Scientist: The target is an AraC-like DNA-binding protein from Methylobacterium: MLLAACLNGKPLPGGAKAPEALDEDGELAKAIRRYIKEQLADPDLGPDTICRQFALSRGRLYRLMRGSGTIATTIRRLRLVHAYGEIVAGRYTGSSAEVVAARSGFRQERSFRRAFVQEFSLSPAALQAKAETGLRTPLPASGLVIADWFNDL

The starting minibinder is: QSVNLPALMLEFIEYMAKEKKFSKKQLKKVERVFDESIEKKLSLKETIKNVKKEAKKILKEKGDDKADKKVDDKFDMFIFMVKAIKKYMKQ

The two are predicted to dock like this:
């Protein structure tokens, strides 16, 4: 795995120095979080698919992810946070509620809507309306700050 | 059309504060750090660094021994949200 090659590796023949000591479990956990973020739209994403991708036992996966909540909770929150950003950006203007849910990795619109309300205390439709009036506005005099922040990424 | 990222970060700060059960005084302390960062025209990364530092301090005062990880994870979520916006907005 790419992480194993980067962490605590012995030097190759020829005198390459070992990399600076790294927390192997910390780096593996970061790789798992990146994978989750890349696969959020797949409704089958879960412990089994992660274990297969990283050649991990369920027990090791749960130990690596301990302290961040359950695997299911982590996936759900990332899906909801990603969807929140996409709604604010206007991605779903004109889309059915079923399309929004599917692109967010939920099998059913009702499940998406309920989870979203539970997390953010407003519906996806209400967020879209709020974005139109306050979050997604014509550039004001402060537009320079906004542009700098996008570039900082 | 654009997105007001400072307004979005403020919304996210309030969301985090509600989830972590910050008092009104504690939320005000974080918002003051945010406001100062905006006034000084700090970058997104510098603003997040300052806000995270204050949020971690508050959780440590509440006895949370995992304050650093919890706050880092929350702001990783915020960055993920902003990257989703950026990808869609074609900046």
């Amino acid at each position: 795995m790419l992480l194993a090659a980067c962490l605590n590796g012995k030097p190759l023949p020829g005198g390459a120095k070992a990399p600076e000591a790294l927390d192997e479990d910390g780096e593996l956990a970061k790789a798992i979080r990146r994978y989750i973020k890349e696969q959020l739209a797949d409704p089958d994403l879960g412990p089994d698919t992660i274990c297969r991708q990283f050649a991990l036992s369920r027990g090791r996966l749960y130990r690596l992810m301990r302290g961040s909540g359950t695997i299911a909770t982590t996936i759900r929150r990332l899906r909801l946070v990603h969807a929140y950003g996409e709604i604010v950006a206007g991605r779903y203007t004109g889309s059915s509620a079923e399309v929004v849910a599917a692109r967010s990795g939920f099998r059913q619109e009702r499940s998406f809507r309920r989870a979203f309300v539970q997390e953010f205390s407003l519906s996806p439709a209400a967020l879209q309306a709020k974005a139109e009036t306050g979050l997604r506005t014509p550039l004001p005099a402060s537009g320079l700050v906004i542009a700098d922040w996008f570039n900082d990424l | 059309q654009s997105v007001n990222l400072p307004a979005l970060m403020l919304e996210f700060i309030e969301y985090m504060a509600k989830e972590k059960k910050f008092s009104k005084k504690q939320l005000k302390k974080v918002e003051r750090v945010f406001d100062e960062s905006i006034e000084k025209k700090l970058s997104l990364k510098e603003t997040i660094k300052n806000v995270k530092k204050e949020a971690k301090k508050i959780l440590k005062e509440k006895g949370d021994d995992k304050a650093d990880k919890k706050v880092d994870d929350k702001f990783d979520m915020f960055i993920f949200m902003v990257k989703a916006i950026k990808k869609y907005m074609k900046q």

All structures and binding effects here are computed predictions, not measurements.

In the first round, following the binder replacements L8W and M81I, how does binding compare with the start, our first template?

Colleague: It is predicted to be far worse, so the template stays. L8 in helix 1 lies against the target's Y84, and M81 in helix 4 against target V81, Y84 and G85. The variant has no reliable placement. A bulky indole or a branched isoleucine may fit poorly here, but neither can be singled out.

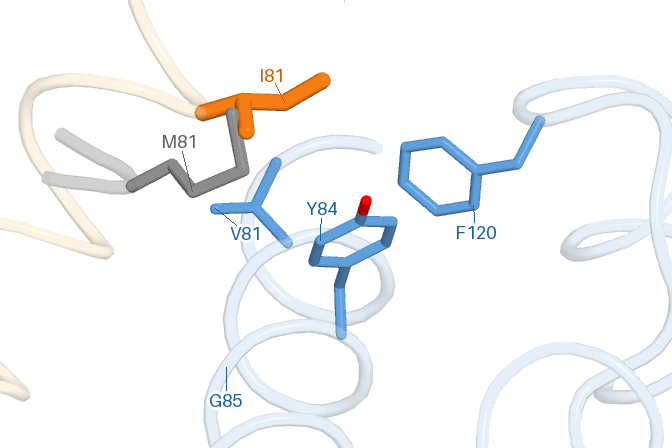
M81I near target V81, Y84, G85 and F120, with the old side chain gray, the new one orange and target residues blue. Only one of the repeated predictions is pictured each time, with dashes for its possible hydrogen bonds; the text goes by what most predictions agree on, which may be fewer bonds.

Scientist: Would a variant with V3T and L44Y bind better or worse?

Colleague: Far worse in the prediction, and both are dropped. V3, in the opening loop, meets target V88, while L44 in helix 3 nestles against target W149, D152 and L153. Again no dependable binding arrangement emerges. Threonine adds polarity to a greasy contact and tyrosine adds bulk, so either could be responsible.

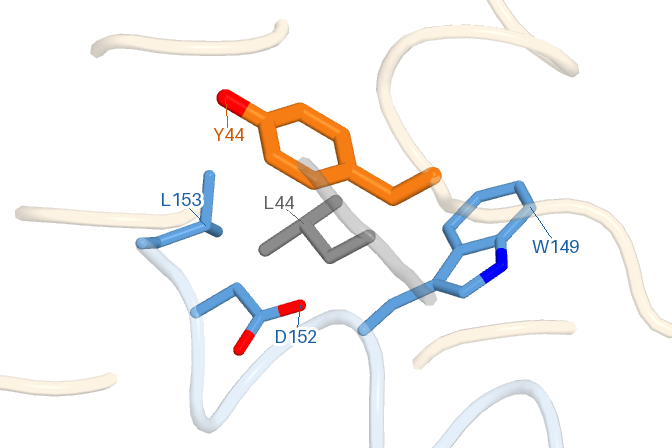
L44Y beside target W149, D152 and L153.

Scientist: After Q1S and Y88A, does binding go down?

Colleague: No, predicted binding goes up, and this becomes the template. The binder's first residue only grazes target R136 either way. Y88 in helix 4 rests on target A89, G90 and R91, whereas alanine just brushes A89 and R91. The ring seems dispensable, but the contacts don't explain the gain or assign it to one replacement.

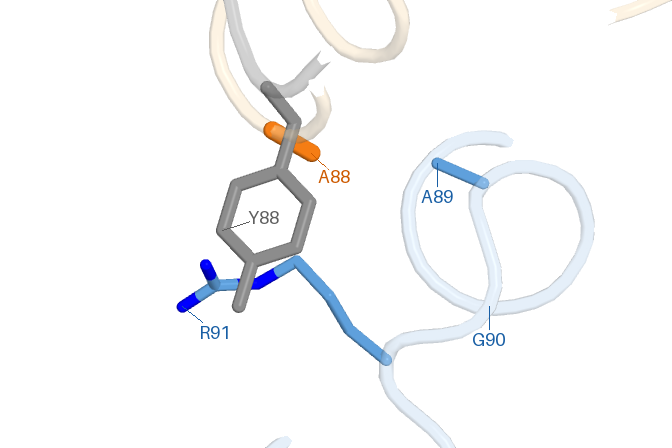
Y88A beside target A89, G90 and R91.

Scientist: Does the E19D variant hold the target more tightly?

Colleague: The prediction says yes, so D19 is carried forward. Both acids, in helix 1, form a salt bridge with target R77, but glutamate also sits near the target's negative E119. The shorter aspartate may ease that repulsion while keeping the bridge. That is tentative, since later models show D19 near E119 too.

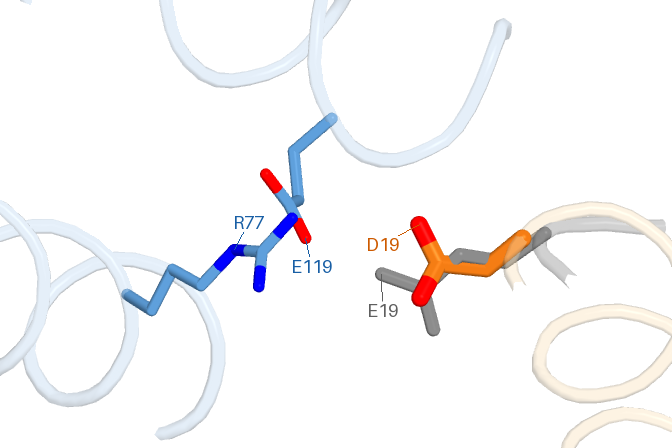
E19D with target R77 and E119.

Scientist: Is binding worse or better with L44I and K45Q?

Colleague: Neither; it is computed to be about the same, and the template stands. In helix 3, isoleucine keeps leucine's contacts with target W149 and L153 but loses those with D152. Glutamine, like the lysine before it, hydrogen-bonds to D152. Preserving a hydrophobic side chain and a polar link may be enough.

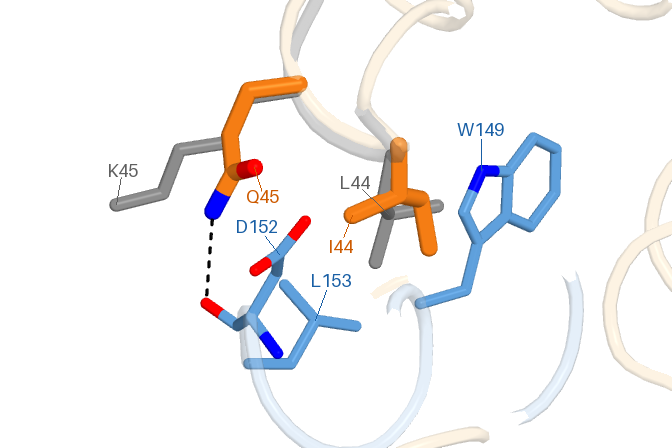
L44I and K45Q beside target W149, D152 and L153.

Scientist: How does the binder compare with the template following M77Y?

Colleague: Its predicted binding is far worse, so methionine stays. M77 in helix 4 leans on target V81. Tyrosine keeps that contact, presses against target R77 and hydrogen-bonds to E119, but the binder's D19 loses its salt bridge. The rigid ring may disturb that charged patch, at a cost its new hydrogen bond cannot repay.

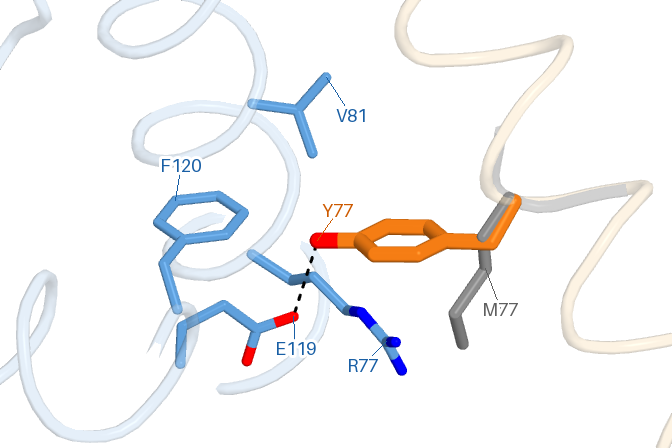
M77Y near target R77, V81, E119 and F120, with the old binder laid onto the new pose.

Scientist: Would L44N with K45H bind better or worse?

Colleague: Far worse, by the prediction, and neither is kept. Asparagine retains leucine's neighbours and adds hydrogen bonds to target W149, but histidine loses lysine's hold on D152. The binder shifts, and its P6, K18 and D19 lose interactions. A polar group may suit this hydrophobic patch badly, though histidine could be equally to blame.

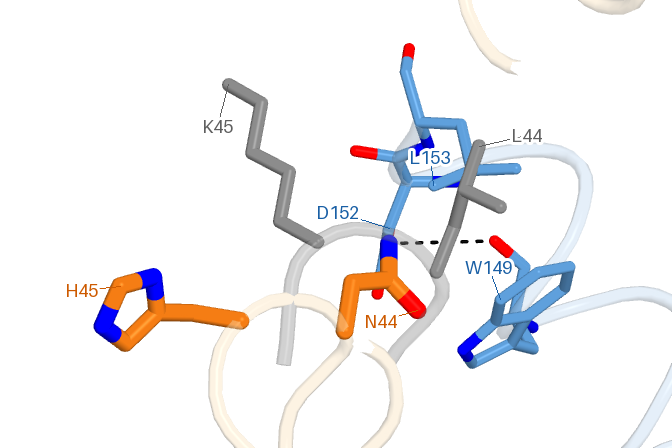
L44N and K45H beside target W149, D152 and L153.

Scientist: Does binding fall after A88G?

Colleague: Yes, it is predicted to fall, so alanine remains. In the current template, A88 rests against target R91, while glycine only skims A89 and R91. Binder V82 also loses touch with target F150. Alanine's methyl group probably supplies a small contact and steadies the end of helix 4, which flexible glycine would loosen.

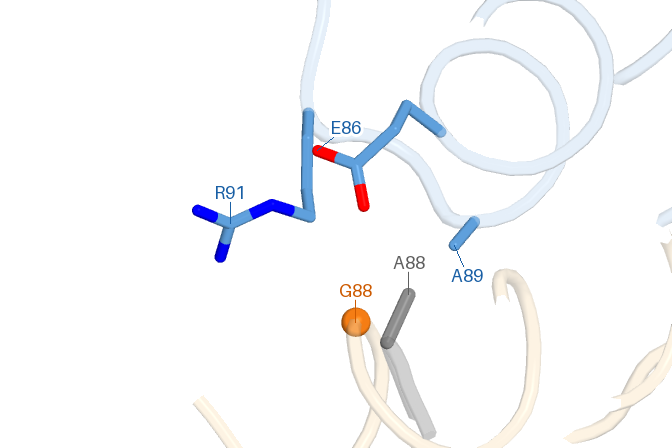
A88G near target E86, A89 and R91.

Scientist: Do D73F and F80V together tighten the grip?

Colleague: Seemingly yes, in the model, and this is the new template. Both are in helix 4. D73 hardly reaches target G67 and S68, whereas phenylalanine settles against S68, T74, R77 and L78. At binder position 80, valine keeps target K37 and H82, gives up L40 and L78, and picks up V81. Binder D76 also gains a salt bridge with K37. The new ring plausibly covers underused surface, but this round cannot divide the credit.

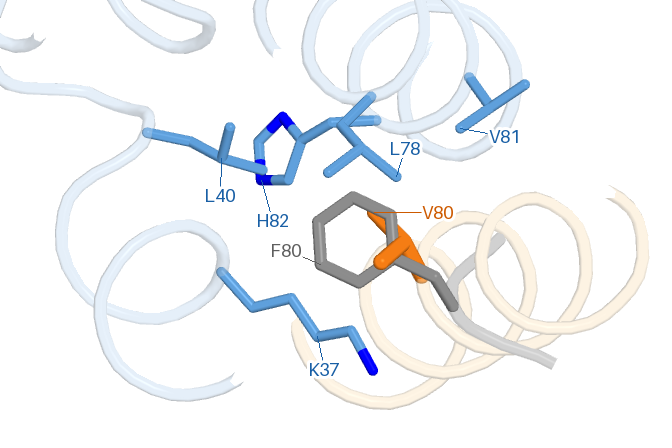
F80V among target K37, L40, L78, V81 and H82.

Scientist: Is binding better or worse with S2N?

Colleague: Neither; the predicted binding is about level, so serine stays. In the opening loop, S2 makes glancing contact with target L135, R136 and T137. Asparagine sits more firmly against R136, while binder K69 loses its hydrogen bond to target R66. This loop position seems to accept either small polar residue.

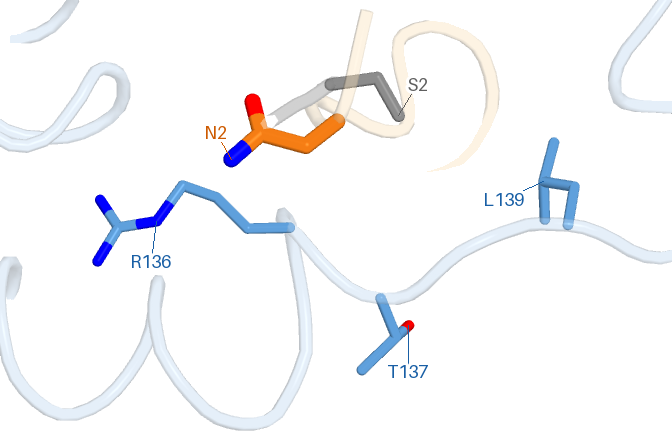
S2N near target R136, T137 and L139.

Scientist: Following F73S and M81I, how does the binder compare?

Colleague: It is expected to bind far worse, and both replacements are discarded. Serine makes no lasting target contact where phenylalanine covered S68, T74, R77 and L78. Isoleucine still meets target V81 and Y84, as methionine does, and the binder's D19 bridge disappears. Losing the ring is a likely cause, but M81I also appears in the first round's large drop, so it remains suspect.

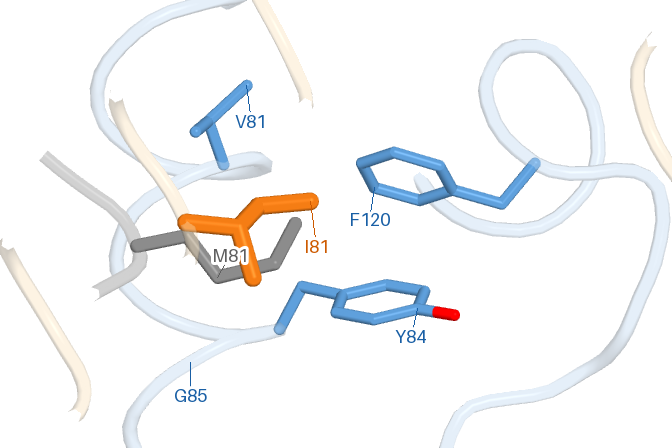
M81I beside target V81, Y84, G85 and F120.

Scientist: Would the P6L variant bind better or worse?

Colleague: The prediction is far worse, so proline is retained. P6, early in helix 1, fits against target I146 and W149. Leucine leaves W149 and only brushes P140 and I146. Binder V3 and L8 lose their contacts with target V88 and L135, and the D19 bridge goes, despite some gains along helix 4. Proline's compact ring and constrained backbone may position this whole end of the binder.

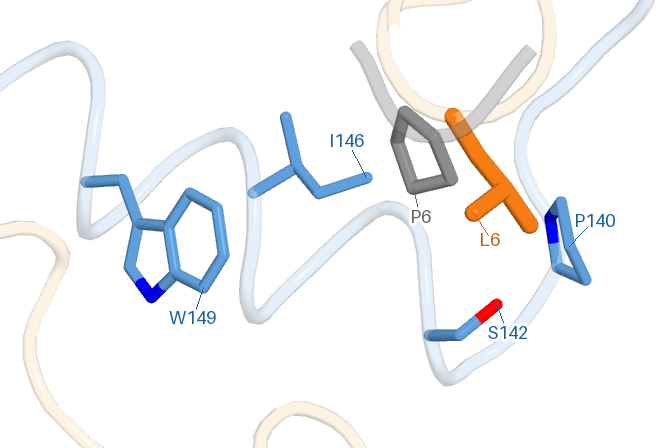
P6L near target P140, S142, I146 and W149.

Scientist: After N4W and K69Y, does binding decline?

Colleague: Yes, steeply in the prediction, and the template is unchanged. N4, in the opening loop, touches target L135 and L139 and makes a backbone-to-backbone hydrogen bond with L135. Tryptophan loses that bond and lies against target V88 and L135, while binder V3 loses V88. In helix 4, tyrosine touches target R66 but lacks lysine's hydrogen bond to its backbone. Both trade a polar link for bulk, and either may be costly.

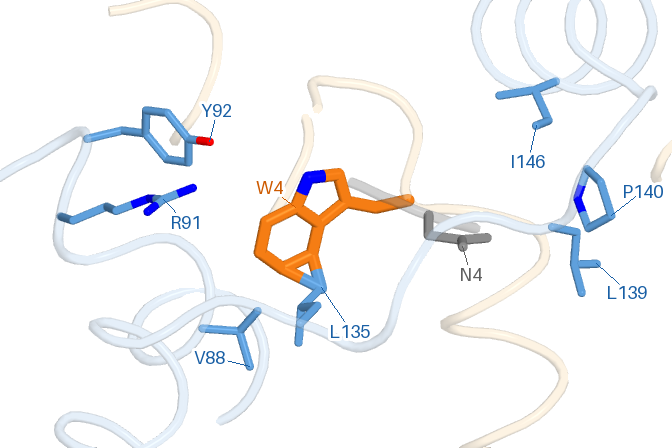
N4W among target V88, R91, Y92, L135, L139, P140 and I146.

Scientist: Does F73Q hold on more tightly?

Colleague: Seemingly not; its modelled grip loosens, so phenylalanine stays. Glutamine hydrogen-bonds to target S68 but gives up the ring's broad contact with T74, R77 and L78, and the binder's D19 bridge is lost. Because this replacement comes alone, it supports the idea that a large nonpolar face matters here, consistent with the aspartate and serine variants.

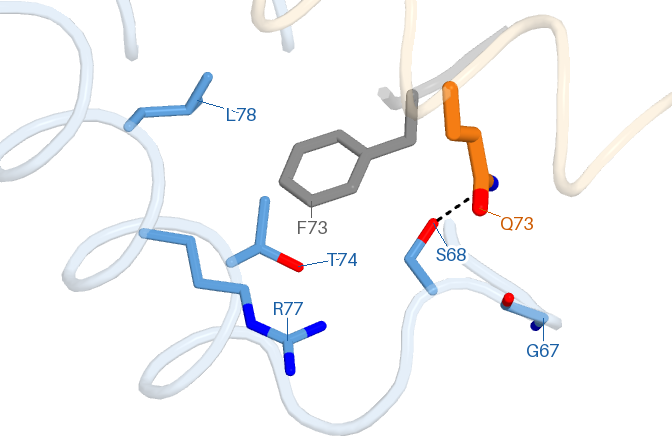
F73Q near target G67, S68, T74, R77 and L78.

Scientist: Is binding worse or better with L5Q and K41L?

Colleague: Far worse, as computed, and neither is adopted. L5 in helix 1 sits against target W149 and F150, and K41, in a loop, touches target V145. The variant cannot be placed with confidence. A polar amide plausibly suits those aromatic rings poorly, though the effect of K41L cannot be separated out.

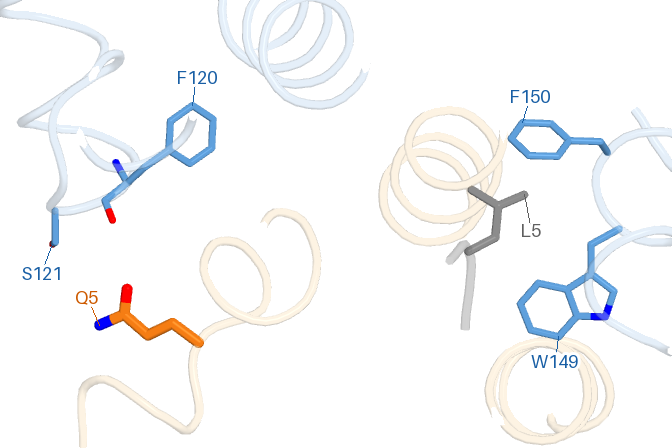
L5Q near target F120, S121, W149 and F150, with the variant laid onto the earlier design's pose.

Scientist: Which design comes out best overall?

Colleague: The template carrying Q1S, E19D, D73F, F80V and Y88A. It is predicted to bind far better than the start, with a confidently modelled interface. Its sequence is: SSVNLPALMLEFIEYMAKDKKFSKKQLKKVERVFDESIEKKLSLKETIKNVKKEAKKILKEKGDDKADKKVDFKFDMFIVMVKAIKKAMKQ

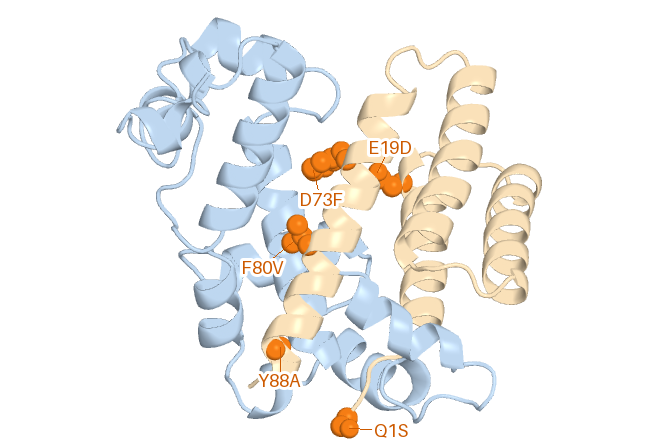
The final complex, with the target pale blue, the binder pale orange and side chains that differ from the start as orange spheres.

Scientist: What does this target want from a binder?

Colleague: The predictions favor nonpolar cover for the target's W149, F150 and L153, supplied by binder L5, P6, M9, L44 and their neighbours. That means keeping proline at 6 and leucine or isoleucine at 44, with lysine or glutamine at 45 to reach target D152.

Along binder helix 4, they favor phenylalanine at 73 against target T74, R77 and L78, and flexible methionine at 77 beside target V81. Methionine is also the safer choice at 81. Valine serves at 80 alongside F73, and alanine suffices at 88.

Around these, the favored design pairs binder D19 with target R77, D76 with K37 and E11 with K130, and keeps the backbone link from binder N4 to target L135.

The predictions argue against leucine at binder position 6, small or polar residues at 73, tyrosine at 77 and glycine at 88. Large aromatics at 4, 8, 44 and 69, and polar residues at 5 and 44, deserve caution, though they appear only in paired replacements. A new hydrogen bond is not expected to help when it costs an existing nonpolar contact or salt bridge.